Modifying a nanobody against flavodoxin

Target flavodoxin: MRALVVYESMFGSTRIIAEAIAIGLSTQGVDVEASEVGTTSPRVEDDIDLLVVGAPTHTFTLSRPQTRSAAADQAAAPLVSTGMGLREWLNKLPRGGDMAVAAFDTHADKKVPGSASRAAHRRLRRRGYRAVLPAECFYVAGMQGPLVDGEIDRARTWGAELAITLQQSHGARATG

Starting nanobody: EVQLVESGGGLVQAGGSLRLSCVASGITISDDDHAWYRQPPGNERDWVATITPDGSAYADSVKGRFTVSRDNAKNTLYLQMNSLEPEDTATYYCWDDDDDIWGQGTLVTVSS

The target site combined loops bearing Phe60, Thr61, Arg64, Val112 and Pro113 with a positively charged helical surface bearing Arg87, Arg118, Arg122, Arg123 and Arg126. The nanobody met the loops mainly through its framework and second binding loop (CDR2), and the helices mainly through aspartates. Residues are numbered sequentially along each chain, not by an antibody scheme. All structures and outcomes were computed predictions, not measurements.

1. The predicted effect of D54Y, in CDR2, was negative. Binder Asp54 had formed a salt bridge with target Arg118, whereas the tyrosine variant could not be placed reliably on the target. Lost charge or added bulk could have been responsible.

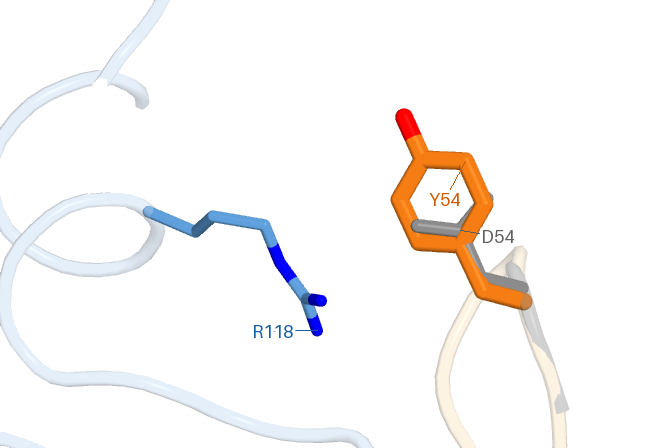
D54Y beside target Arg118, with the old side chain gray, the new one orange and the target residue blue. Dashes in these pictures mark polar contacts in a single prediction; the discussion ignores those that don't recur across predictions.

2. G55Y, also in CDR2, was predicted to be damaging. Glycine had only grazed target Pro113, and the variant gave no dependable model of the complex. This turn may have needed glycine's flexibility or small size.

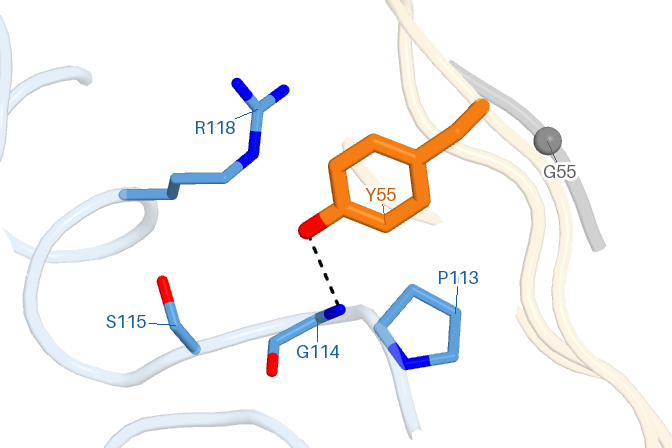
G55Y with target Pro113, Gly114, Ser115 and Arg118.

3. D54G, combined with D98G and D99S in CDR3, was predicted to be tolerated but brought no gain, so the parent sequence remained the starting one. The glycines gave up salt bridges to target Arg118 and Arg126, respectively, and position 99 stayed peripheral. A new bridge from binder Asp100 to target Arg87 may have compensated.

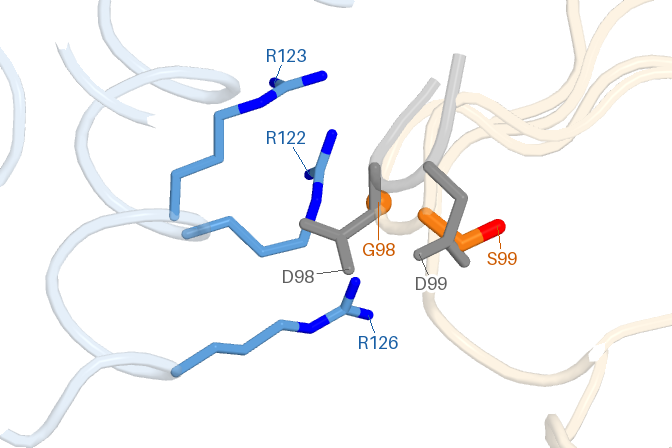
D98G and D99S with target Arg122, Arg123 and Arg126.

4. D32V, in CDR1, had a strongly positive predicted effect and entered the parent sequence. Aspartate had paired with target Arg122, yet valine made no lasting contact. Elsewhere, binder Tyr37 and Trp95 settled against target Arg64, and binder Asp97 against target Phe60, while some other packing was lost. The benefit probably came indirectly, through this rearrangement.

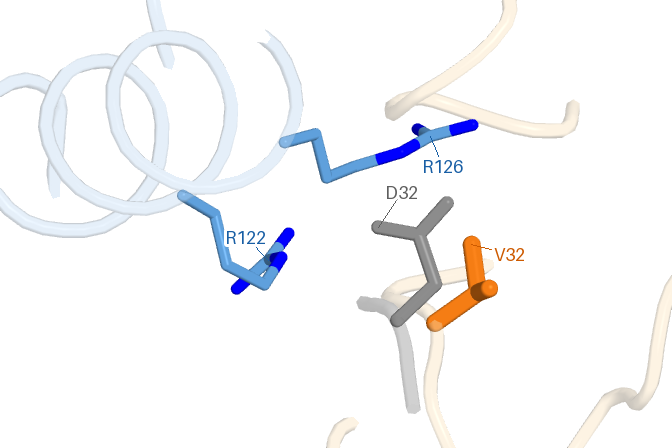
D32V with target Arg122 and Arg126.

5. Together, A35W, T52Y and D100Q were predicted to be severely damaging. Binder Ala35 and Thr52 had rested on target Phe60 and Pro113, respectively, while binder Asp100 had bridged target Arg87 and Arg123 and hydrogen-bonded to Asn91. No reliable complex emerged, so crowding by the rings could not be distinguished from loss of charge.

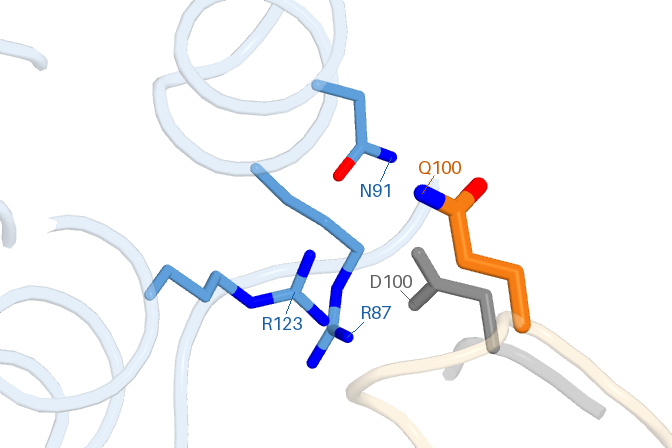
D100Q overlaid on the earlier pose, with target Arg87, Asn91 and Arg123.

6. For D33V, in CDR1, the predicted effect was negative. Aspartate had formed salt bridges with both Arg118 and Arg122 of the target, whereas valine merely brushed target Phe60. A nonpolar side chain apparently could not replace an acid serving two arginines.

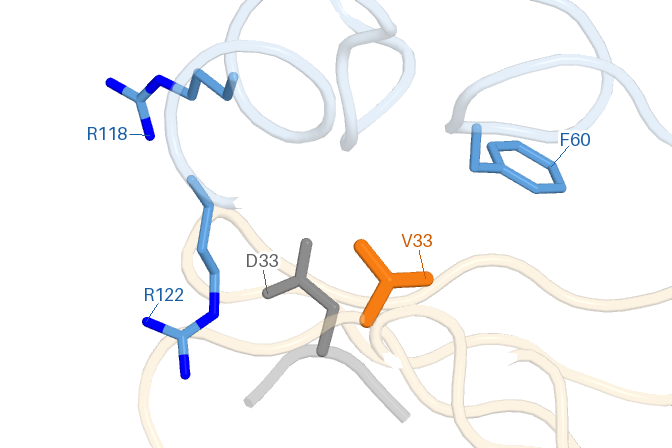
D33V with target Phe60, Arg118 and Arg122.

7. D100R, in CDR3, was predicted to be highly damaging. It put a positive charge where aspartate had paired with target Arg87 and Arg123. Repulsion was a plausible cause, although the variant's placement was too uncertain to show it.

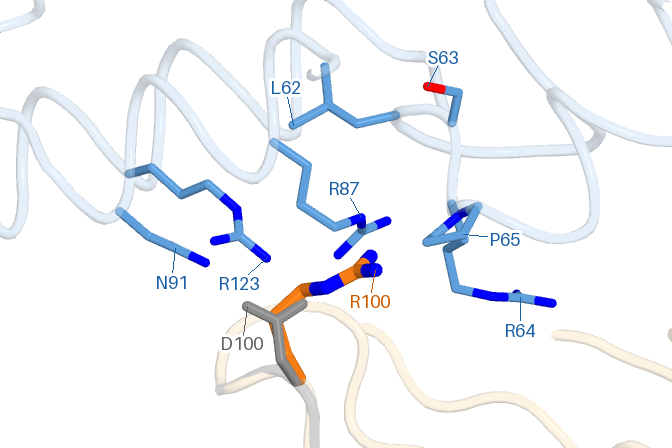
D100R overlaid on the earlier pose, with target residues including Arg64, Arg87, Asn91 and Arg123.

8. T52I, in CDR2, was predicted to be highly advantageous and joined D32V in the parent sequence. Isoleucine kept threonine's packing against target Pro113 and also reached Arg118, probably because its larger nonpolar surface suited the proline ring and the arginine's hydrocarbon stem. Binder Asp31 gained a backbone hydrogen bond with target Arg122, while binder Asp54 lost its bridge to target Arg118.

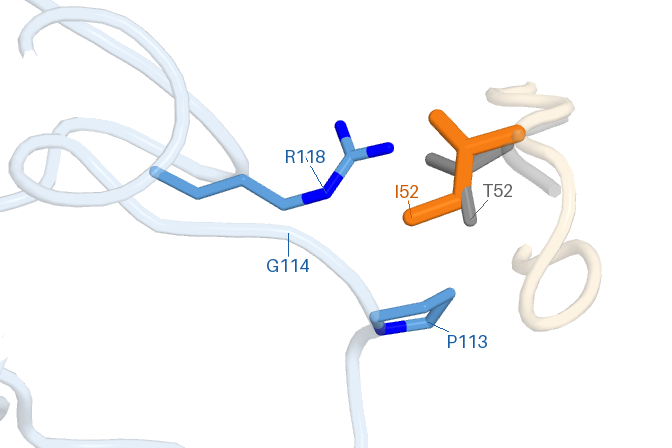
T52I with target Pro113, Gly114 and Arg118.

9. P53D, in CDR2, had a strongly negative predicted effect. Aspartate turned proline's glancing contact with target Arg118 into a salt bridge, but binder Asp100 lost its links to target Arg87 and Asn91. Removing the rigid proline may have altered how the whole nanobody sat.

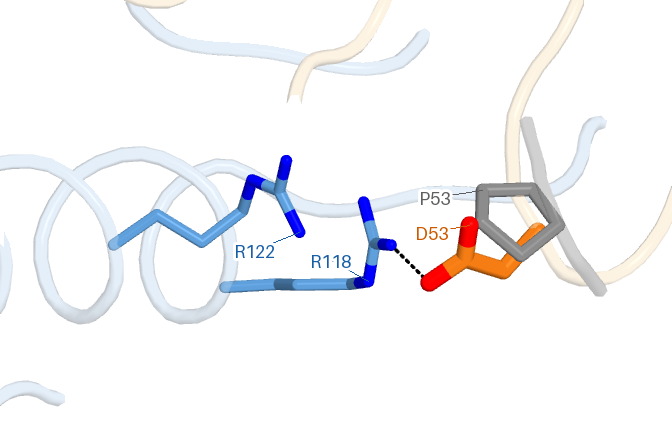
P53D with target Arg118 and Arg122.

10. The combination of T50W, D97Q and D99Y was predicted to be severely damaging. Tryptophan extended position 50's packing from target Phe60 to Thr61 and Pro113, but binder Ala35 lost contact with target Phe60. Glutamine kept hydrogen bonds while forfeiting the salt bridge to target Arg87, and tyrosine replaced a bridge to target Arg126 with packing. Lost charge may have outweighed the added surface, though no change was isolated.

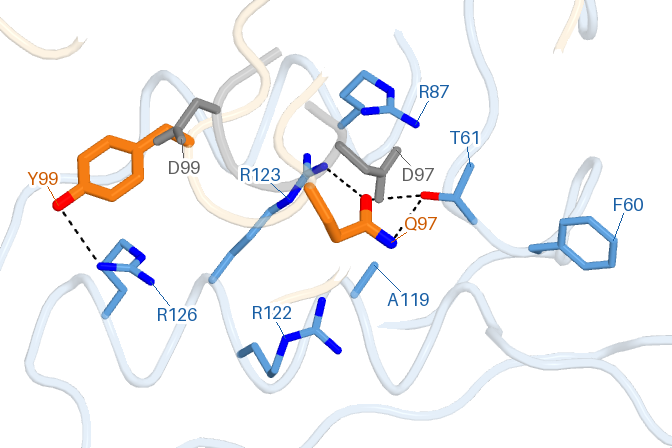
D97Q and D99Y with target residues including Thr61, Arg87, Arg123 and Arg126.

11. The predicted effect of D97W, in CDR3, was strongly negative. Aspartate had packed against target Phe60 and Thr61, hydrogen-bonded to Thr61, paired with Arg87 and made backbone hydrogen bonds with Arg87 and Arg123. The variant found no convincing orientation, suggesting that a large neutral ring did not suit this polar niche.

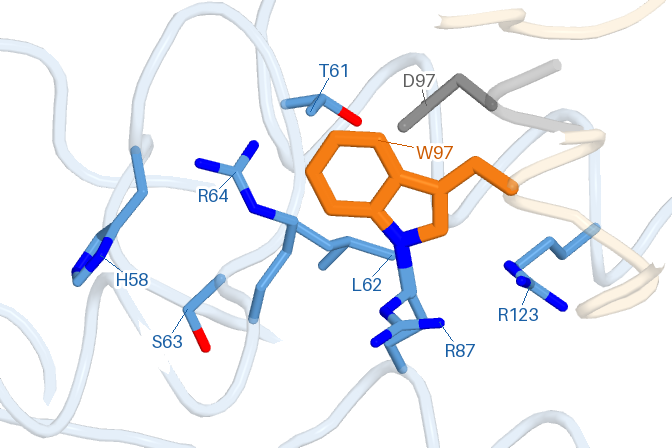
D97W overlaid on the earlier pose, with target residues including Thr61, Arg64, Arg87 and Arg123.

12. D100N was predicted to be highly damaging. Aspartate had engaged target Arg87, Arg123 and Asn91, and the variant yielded no trustworthy complex. Because asparagine has nearly the same shape but no charge, this round pointed to charge as the requirement at binder position 100.

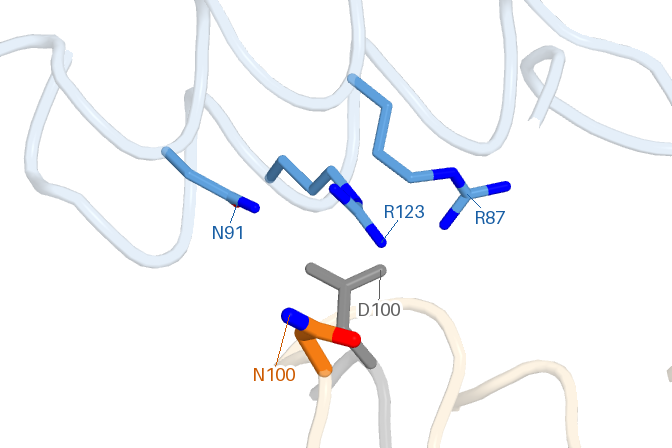
D100N with target Arg87, Asn91 and Arg123.

13. V32D, S56T and A57G together had a positive predicted effect and were carried into the parent sequence. Valine had skimmed target Arg122, while the restored aspartate paired with target Arg126, as did binder Asp98 in place of Asp99. In CDR2, position 56 stayed marginal, and glycine reduced alanine's packing on target Val112 and Pro113 to a light touch. The gain could not be assigned to any single change.

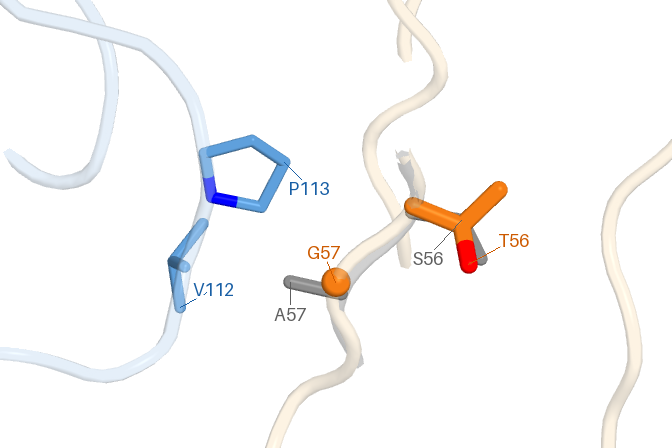
A57G and S56T with target Val112 and Pro113.

14. D97V was predicted to be severely damaging. Valine still packed against target Thr61 and gained a backbone hydrogen bond with Arg64, but lost aspartate's polar links to target Thr61, Arg87 and Arg123. As with glutamine and tryptophan, the missing carboxylate seemed the likely cause.

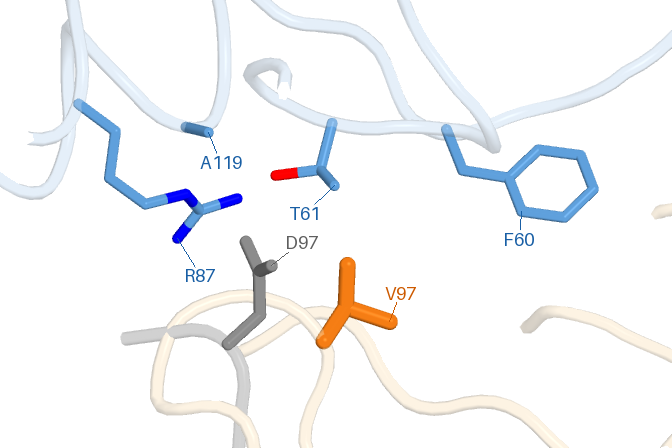
D97V with target Phe60, Thr61, Arg87 and Ala119.

15. For G57V, the predicted effect was strongly negative. Glycine had lain lightly against target Val112 and Pro113, and the variant could not be positioned with confidence. Since alanine had fitted here, valine's branched side chain may have exceeded the available room.

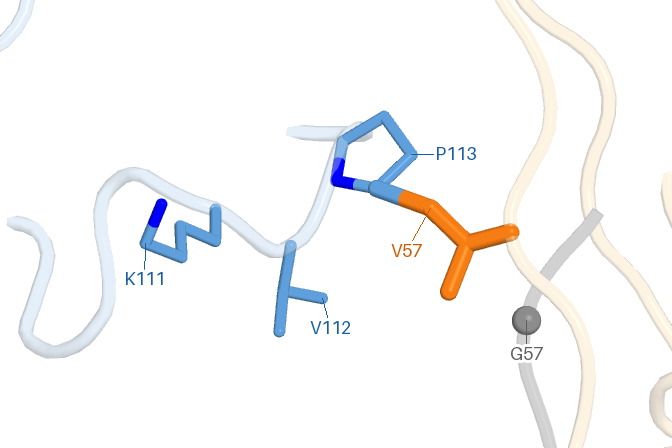
G57V with target Lys111, Val112 and Pro113.

16. D32E, D33N and T56P were jointly predicted to be highly damaging. Glutamate preserved the bridge to target Arg126, and proline, like threonine, scarcely met target Pro113. Asparagine, however, lost the bridges to target Arg118 and Arg122, and binder Ile52 no longer packed against target Arg118. The lost charge echoed round 6, although proline might also have strained CDR2.

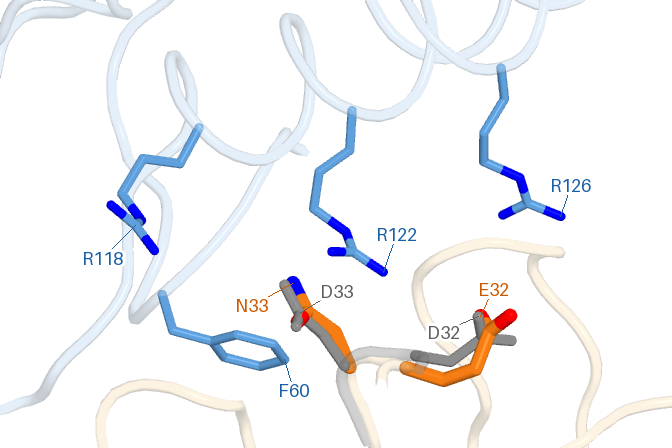
D33N and D32E with target Phe60, Arg118, Arg122 and Arg126.

17. G57I had a strongly negative predicted effect. Glycine had sat just within reach of target Val112 and Pro113, and isoleucine, like valine, left no credible arrangement of the complex. This supported a size limit at binder position 57.

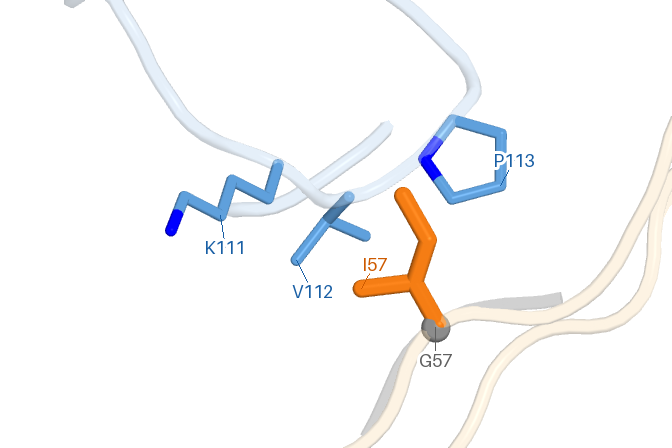
G57I overlaid on the earlier pose, with target Lys111, Val112 and Pro113.

The best design came from round 13 and differed from the start by T52I, S56T and A57G, position 32 having reverted to aspartate. Its interface was modelled confidently, and it was predicted to bind far better than the starting nanobody.

Final sequence: EVQLVESGGGLVQAGGSLRLSCVASGITISDDDHAWYRQPPGNERDWVATIIPDGTGYADSVKGRFTVSRDNAKNTLYLQMNSLEPEDTATYYCWDDDDDIWGQGTLVTVSS

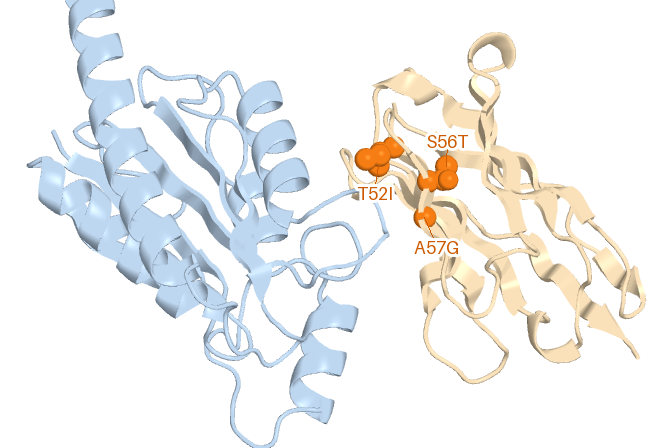
The final complex, with the target pale blue, the binder pale orange and side chains differing from the start as orange spheres.

The predictions favored a binder that met the target's arginines with well-placed acids: Asp33 for target Arg118 and Arg122, Asp97 for target Arg87 and nearby Thr61, and Asp100 for target Arg87 and Arg123. They also favored nonpolar isoleucine at position 52, against target Pro113 and Arg118, and a small glycine or alanine at 57. Binder Ala35, Trp47 and Thr50 covered target Phe60, while binder Tyr37, Trp95 and Trp102 packed against target Arg64, although none of these was changed alone.

The predictions disfavored removing the charge at binder positions 33, 97 or 100, branched side chains at 57, tyrosine at 54 or 55, and aspartate in place of Pro53. Salt bridges were not equally valuable: those from binder positions 32 and 54 could be lost in designs that improved, whereas a new one from position 53 accompanied a large predicted loss.